Mutating a minibinder against a PTS EIIA type-4 domain-containing protein

The starting design is a helical minibinder of 83 residues that rests three helices and their adjoining loops against its target, a PTS EIIA type-4 domain-containing protein from Bacillota. All structures and binding outcomes here come from computer prediction, and none has been measured in the laboratory.

Target sequence: MKERRTVIATHGTLAEGFRSALSIIAGADGVEAYNCYTTEDFNLQSTIDQIMKKHDPETEELFVFTDLFGGSVNNGFVKALQDYRFHLITNTSLGLLIDFHLTQPEVETLKAKLLTNEFNAVYCNDLIGSMSGIEEDL

Starting binder sequence: GESAAERIRRLMRFLIEVAAEPMRFDLANAIRLFQRESGGALTEDELFERAIERIEFDDADEEIRRLLRRAFDEALAEVRAEQ

Backbone model:
């Protein structure tokens, strides 16, 4: 059984806000929060490298939740999918994070929940295959 | 079949086409930052290259760069209208 690791990364201190609320509401601990672009010299790639430094996908299931589809934070993690194996979820919300923590879903269950638009969040790993059809239809 | 790099390239193109609003905000913020940092000394082309690097598109191919340039031009016009 792999260890589960939850990372939240957002523009500004929203990630810490999510982590703090999860701690209060759900008793969560060990959730990592990365407050991106809080300084002018912030470097997202350095932050991603820090997150991935200890990540071994054979022993760890890594879930990264970002704030905004199409935003630079999420774009950086989308690019990281070419080099690392992890699960990327964007347009995250407090409701999604609470549900994720309390139910501890298997990946396929999480993906199914996201497809129903219950949380208005997006699982980014699979977008490439389905987007070919969407692009042609649009 | 398709390499990881090709897959990510298709995803990046999709993001530009369907998530233009968040991208424009991040580009505008990058423009403000680099104009301030340089004292207005960067050419538009230099500013473009710095801006797309900051939003994680520095490795985009020529086709993706054309799409990014359109979004950049809109962001730059917005920044100039504020000034």
């Amino acid at each position: 059984m792999k260890e589960r690791r939850t990372v939240i990364a957002t523009h500004g201190t929203l990630a810490e806000g999510f982590r703090s609320a999860l701690s209060i509401i759900a008793g969560a601990d060990g959730v990592e929060a990365y407050n991106c672009y809080t300084t002018e010299d912030f470097n997202l790639q350095s932050t991603i490298d820090q997150i991935m430094k200890k990540h071994d996908p054979e022993t760890e299931e890594l879930f990264v939740f970002t704030d905004l589809f199409g935003g630079s934070v999420n774009n950086g993690f989308v690019k990281a999918l070419q080099d690392y194996r992890f699960h990327l979820i964007t347009n995250t919300s407090l409701g999604l994070l609470i549900d994720f923590h309390l139910t501890q879903p298997e990946v396929e269950t999480l993906k199914a929940k996201l497809l129903t638009n219950e949380f208005n969040a997006v699982y980014c790993n699979d977008l490439i295959g389905s987007m070919s059809g969407i692009e042609e239809d649009l | 079949g398709e390499s990881a790099a090709e897959r990510i390239r298709r995803l990046m193109r999709f993001l530009i086409e369907v998530a233009a609003e968040p991208m424009r905000f991040d580009l505008a913020n990058a423009i403000r930052l680099f104009q301030r940092e340089s004292g207005g000394a960067l050419t538009e082309d230099e500013l473009f290259e710095r801006a797309i690097e900051r939003i994680e598109f520095d490795d985009a191919d020529e086709e993706i760069r054309r799409l990014l340039r359109r979004a950049f031009d809109e962001a730059l016009a917005e920044v100039r209208a504020e000034q």

The binder's first helix lays L11, F14 and L15 across a hydrophobic patch formed by target F69, V78, I128 and M131. On the second helix, D26 hydrogen bonds to target H11 and S72, and R36 forms a salt bridge with target E40. The end of the third helix meets target Y37 and S72, and the following loop reaches target K79. Each mutant is made from and compared with the baseline, the best design up to that point.

What happens when the binder takes I8V and M23E together?

This mutant is expected to be a far weaker binder, and it is set aside. Originally, I8 on the first helix touches target Q82, while M23 on the second only grazes target G70 and N75. The mutant cannot be placed reliably on the target, so there are no new contacts to show whether the smaller side chain or the added charge is responsible.

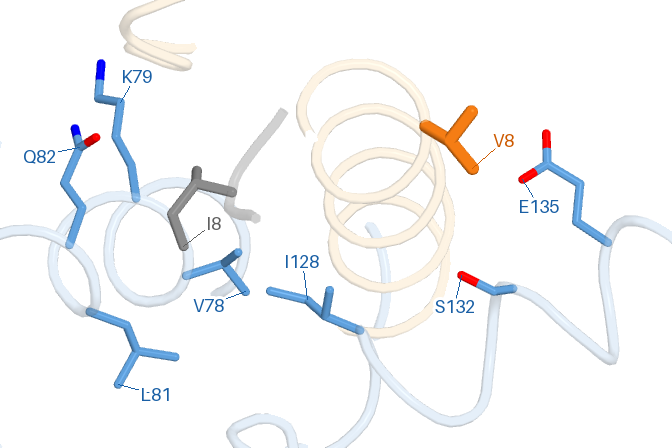
I8V overlaid on the earlier pose near target V78, K79, L81 and Q82, with the old side chain gray, the new one orange and target residues blue. Throughout, dashed lines are the polar contacts of just the one model drawn; the text goes by what most predictions agree on, which may be fewer bonds.

How does the first helix respond to L11Q with E17R?

The pair is expected to reduce affinity sharply. Binder L11 sits among target V78, I128 and M131, whereas E17 has no consistent partner. No dependable pose emerges for the mutant. A polar amide in that greasy patch is the likelier cause, though the mutations are not tested separately.

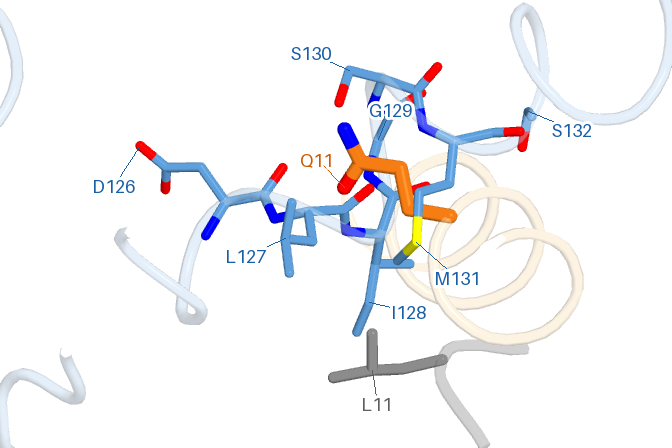
L11Q overlaid on the earlier pose, beside target L127, I128 and M131.

What about D26R and L33N on the second helix?

They score far below the baseline. Binder D26 had hydrogen bonded to target H11 and S72, and L33 had leaned on target E40, but the mutant's placement is uncertain. A long, positive arginine probably cannot replace a short hydrogen bond acceptor, although L33N may contribute too.

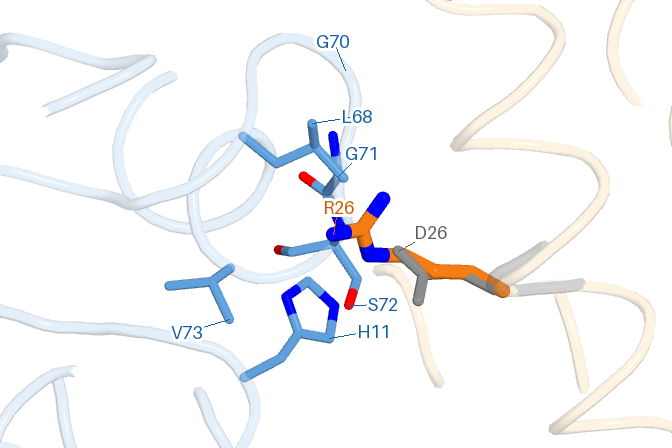
D26R overlaid on the earlier pose, with target H11, G71 and S72.

What does I8V do alone?

It scores about level with the baseline and is not kept. The valine touches target V78, K79 and L81 as well as Q82, and binder M12 reaches target V78, yet the wider contact brings no predicted gain. The first mutant's decline therefore seems to come from M23E, alone or in combination.

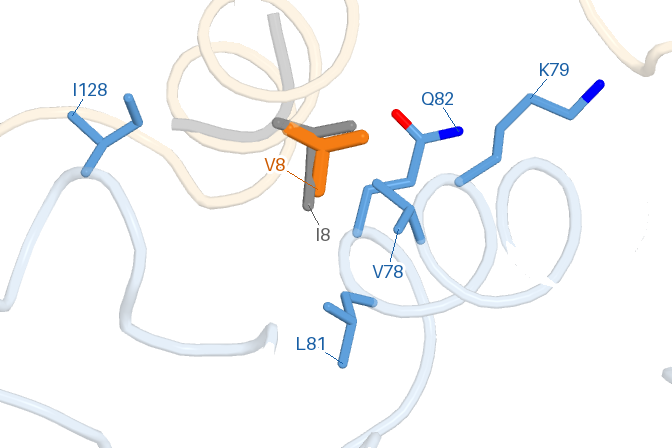
I8V among target V78, K79, L81 and Q82.

Does shortening a leucine, with L11V, make a difference?

It is expected to hurt. Valine still reaches target V78 but loses I128 and M131, and binder F14 also parts from target M131. Hydrophobic character alone seems insufficient here, as the side chain also needs the length to span the patch.

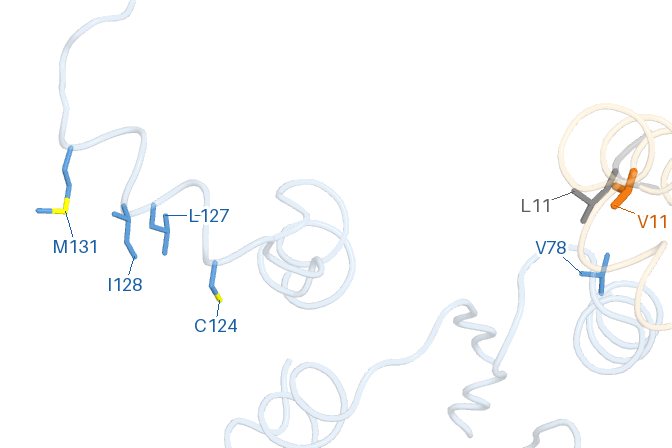
L11V with target V78, L127, I128 and M131.

How do M12L and P22N fare together?

They are expected to enhance affinity, and both enter the baseline. Binder M12 had no stable contact, but L12 nestles against target N75, V78 and K79. On the second helix, N22 keeps proline's contact with target L68 and adds a hydrogen bond to the backbone of target F69, which proline's ring cannot offer. The pose also shifts: among other changes, binder R54 loses a hydrogen bond to target Y37 and gains one to the backbone of target E40. Either mutation, or both, could account for the gain.

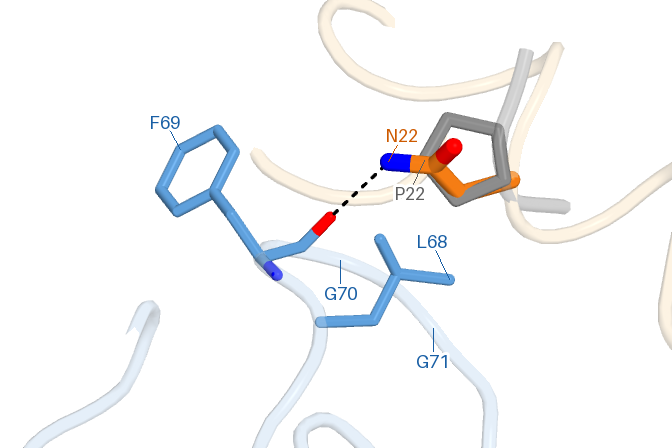
P22N beside target L68, F69, G70 and G71.

What follows from R54Q on the third helix?

A much weaker binder is expected. The arginine lies against target Y37 and hydrogen bonds to the backbone of target T39 and E40, while glutamine merely brushes Y37. Binder L33 and R36 also lose hold of target E40. Arginine's reach and multiple hydrogen bond donors appear to secure this target loop.

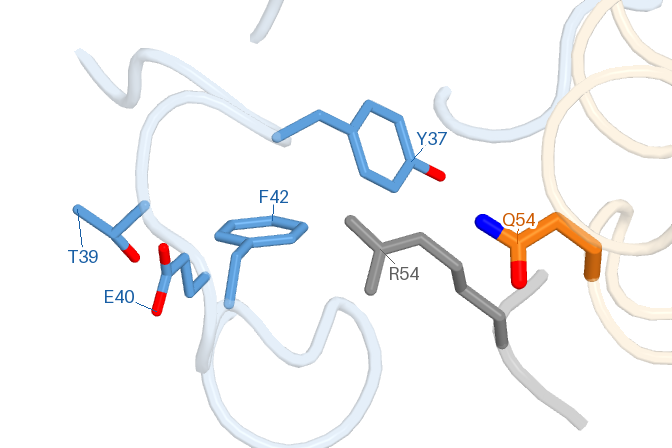
R54Q with target Y37, T39, E40 and F42.

How does L15H play out on the first helix?

The mutant scores below the baseline. Leucine touches target F69 and V78. Histidine keeps F69 and hydrogen bonds to target N74 and N75, but gives up V78. The new bonds probably do not repay the lost packing and the cost of taking a polar ring out of water.

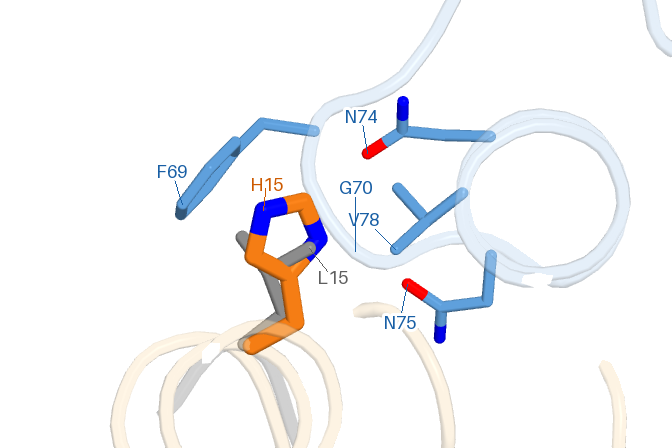
L15H near target F69, N74, N75 and V78.

What if E56G removes a side chain from the loop after the third helix?

This is expected to enhance affinity greatly, and G56 joins the baseline. The glutamate lay against target L44 and Q45, with its backbone bonded to target K79, and glycine hardly meets any of them. However, the backbone of binder E53 now hydrogen bonds to target N43, and binder R54 pairs backbone to backbone with target L44. Glycine's small size and flexibility plausibly let the main chains meet, outweighing the lost contacts of binder V18 and R36 with target F69 and E40.

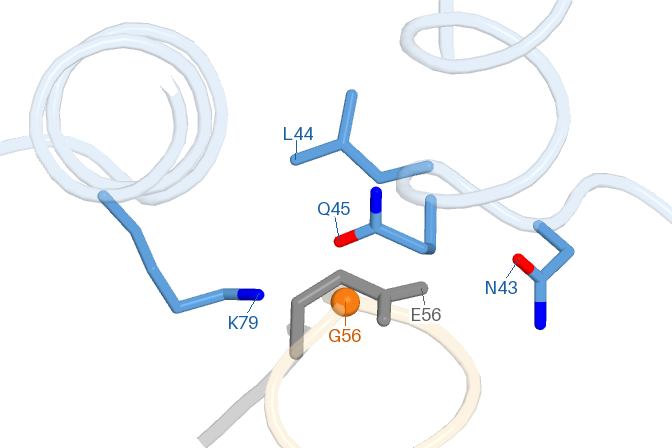
E56G beside target N43, L44, Q45 and K79.

Does the neighboring mutation I55V change anything?

Predicted affinity is essentially unchanged, so I55 stays. Both side chains rest against target Y37 and S72, suggesting that either branched hydrophobic residue fills the space adequately.

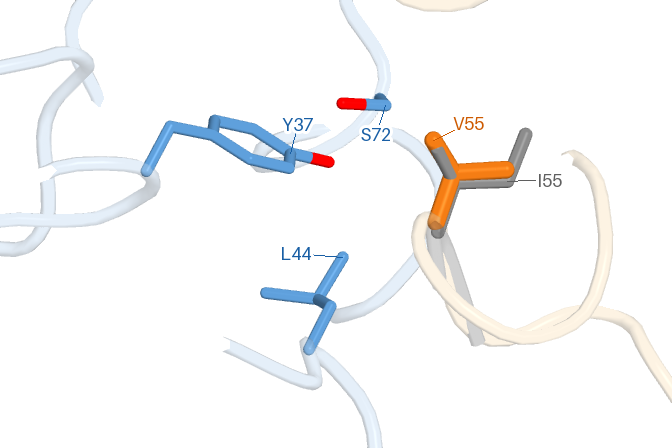
I55V with target Y37, L44 and S72, the old binder overlaid on the new pose.

Where does combining I8H with R54I lead?

It is expected to give a weaker binder. Binder H8 gains hydrogen bonds to the backbone of target L81 and N125 but loses target V78. Binder I54 retains the main-chain bond to target L44, while arginine's contacts with target Y37, T39, E40 and F42 disappear. That loss is a plausible cause, though the histidine's share is unknown.

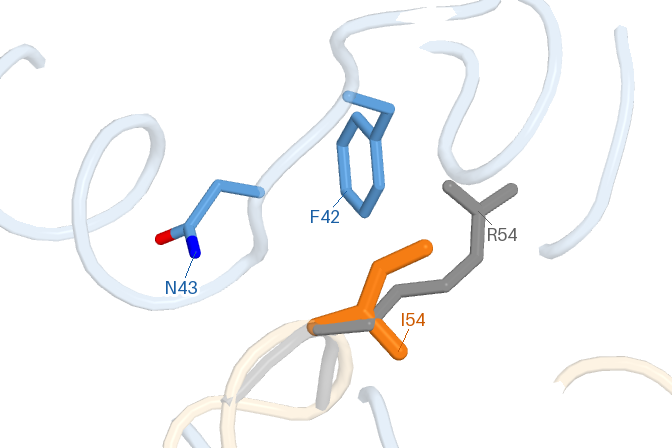
R54I near target F42 and N43, the old binder overlaid on the new pose.

And A5Q together with G56E?

This pair is expected to reduce affinity. On the first helix, Q5 packs against target Q82 and bonds to its backbone, where alanine had only skimmed it. Binder E56 regains target L44, Q45 and K79, but the backbone bonds from binder E53 and R54 to target N43 and L44 vanish. This mirrors E56G, making the returning glutamate the likely cause.

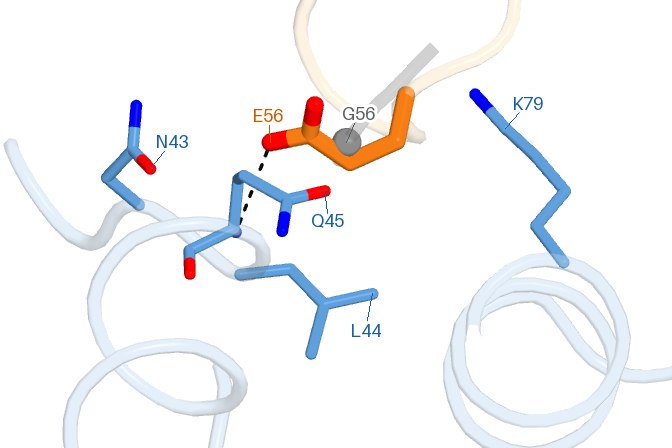
G56E with target N43, L44, Q45 and K79.

What is the effect of a charge on the third helix, through I55R?

It is expected to hurt badly. Arginine touches target Y37 and S72 just as isoleucine does, so the local contacts do not explain the drop. Farther away, binder L12 loses target K79 and binder L33 loses target E40, hinting that the long, charged side chain disturbs the overall fit.

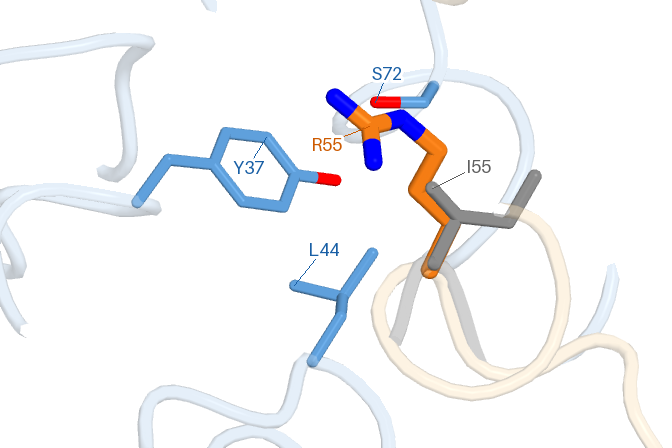
I55R beside target Y37, L44 and S72.

How does the second helix take D26F?

The mutant scores far below the baseline. Aspartate hydrogen bonds to target H11 and to both the side chain and backbone of target S72. Phenylalanine's ring cannot replace those bonds, and no trustworthy pose is found. With the earlier D26R mutant, this suggests that D26 is a polar anchor.

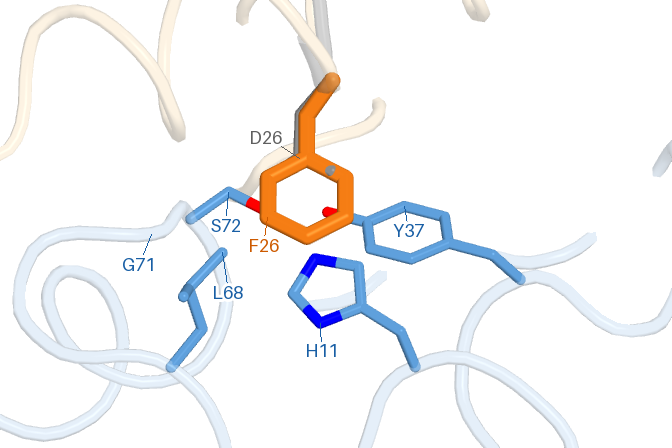
D26F overlaid on the earlier pose, near target H11, Y37, L68 and S72.

What does R54V do on its own?

It is expected to reduce affinity. The main-chain bond to target L44 survives, but valine loses the packing against target Y37 and the bonds to the backbone of target T39, E40 and F42. This single mutation supports the idea that arginine's side chain is valuable in its own right.

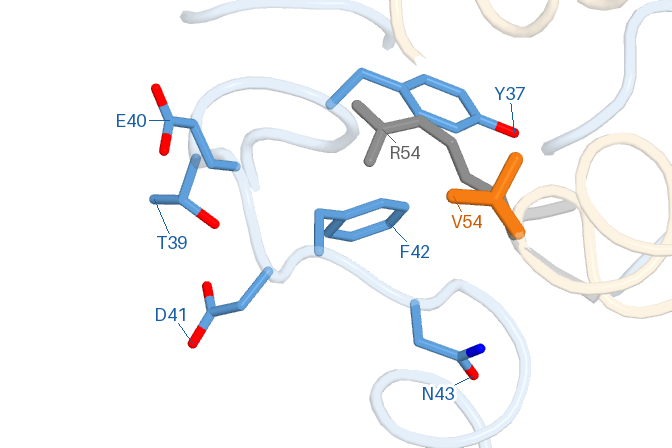
R54V with target Y37, T39, E40 and F42.

How does I8V fare on the present baseline?

Here it is expected to help, and it is carried forward. Valine keeps isoleucine's contacts with target V78, L81 and Q82 and adds K79. It had the same partners when it made no difference to the starting design, so these alone do not explain the gain. The intervening mutations may have seated the helix in a way that suits a smaller residue.

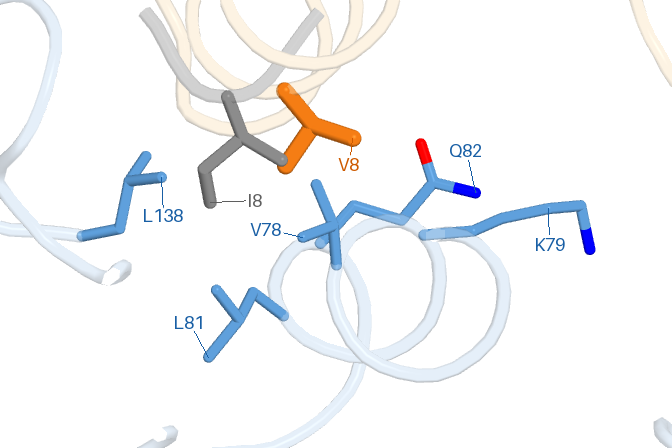
I8V with target V78, K79, L81 and Q82, the old binder overlaid on the new pose.

What comes of pairing F14Y with M23E?

The result is expected to be a weaker binder. Binder F14 lies against target L127, I128 and M131, whereas tyrosine leaves that patch and only grazes target F69. Binder E23 hydrogen bonds to target N75 and the S72 backbone, but loses methionine's packing against target G71 and N75. Both mutations add polarity where nonpolar side chains had fitted, and either could be costly.

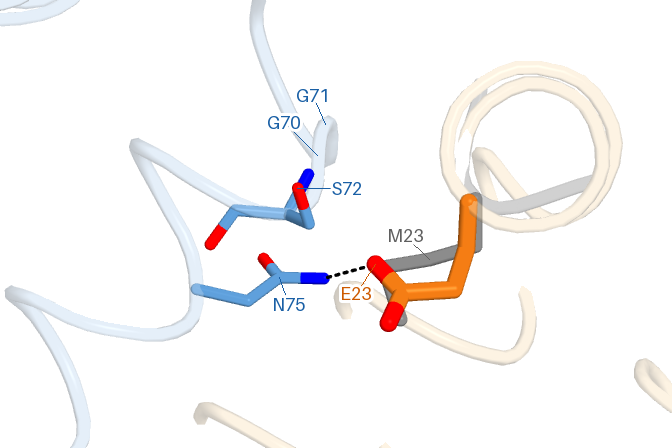
M23E beside target G70, G71, S72 and N75.

What happens with R54D and F57Y?

Together they are expected to reduce affinity severely. Binder D54 loses all of arginine's hydrogen bonds, even the main-chain one to target L44, and scarcely reaches target Y37. In the loop, F57 had covered target N75, G76 and K79, but tyrosine retains only a faint touch on N75. Aspartate is probably a poor match for backbone carbonyls and the acidic target E40, though the two effects cannot be separated.

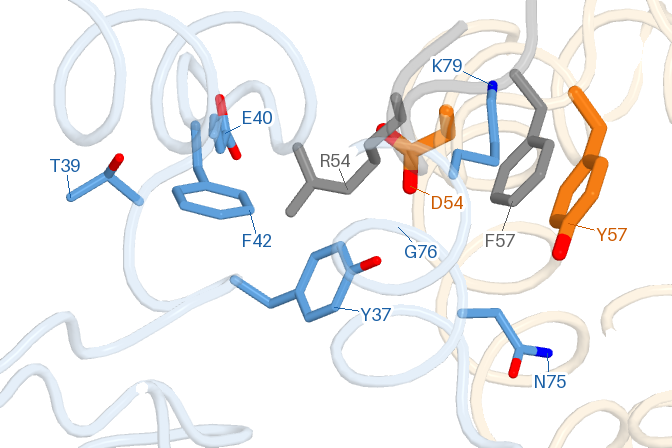
R54D and F57Y with target Y37, T39, E40, F42, N75, G76 and K79.

The best design overall carries I8V, M12L, P22N and E56G. It is expected to be a far stronger binder than the start, and its interface is predicted with confidence.

Final binder sequence: GESAAERVRRLLRFLIEVAAENMRFDLANAIRLFQRESGGALTEDELFERAIERIGFDDADEEIRRLLRRAFDEALAEVRAEQ

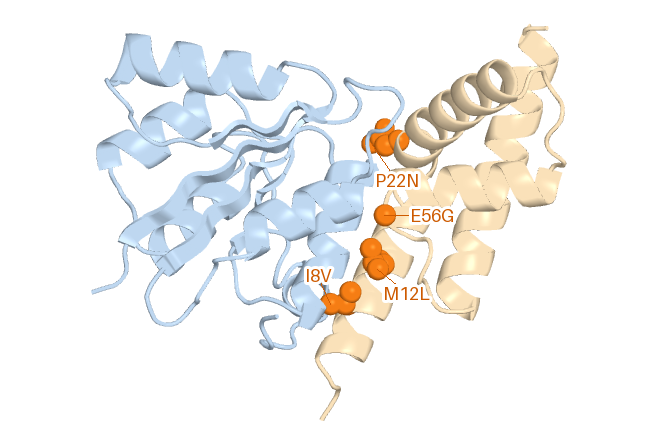
The final complex, with the target pale blue, the binder pale orange and the side chains that differ from the start as orange spheres.

What, then, does this target want from a binder?

The predictions favor a hydrophobic first helix, with L11, F14 and L15 covering target F69, V78, L127, I128 and M131. They favor L12 and N22 as a pair, and V8 once the other retained mutations are present. Two polar residues appear to anchor the binder: D26, bonding to target H11 and S72, and R54, bonding to the backbone of target T39, E40 and F42. Binder position 55 suits isoleucine or valine, and position 56 suits glycine, which seems to permit backbone bonds to target N43 and L44.

The predictions disfavor replacing either anchor, shortening binder L11, or putting histidine at 15 or arginine at 55. More polar residues at binder positions 11, 14, 23 and 57 also look unfavorable, though that evidence comes only from double mutants. Across these models, a new hydrogen bond is no assurance of improvement when it displaces hydrophobic packing or a close backbone fit.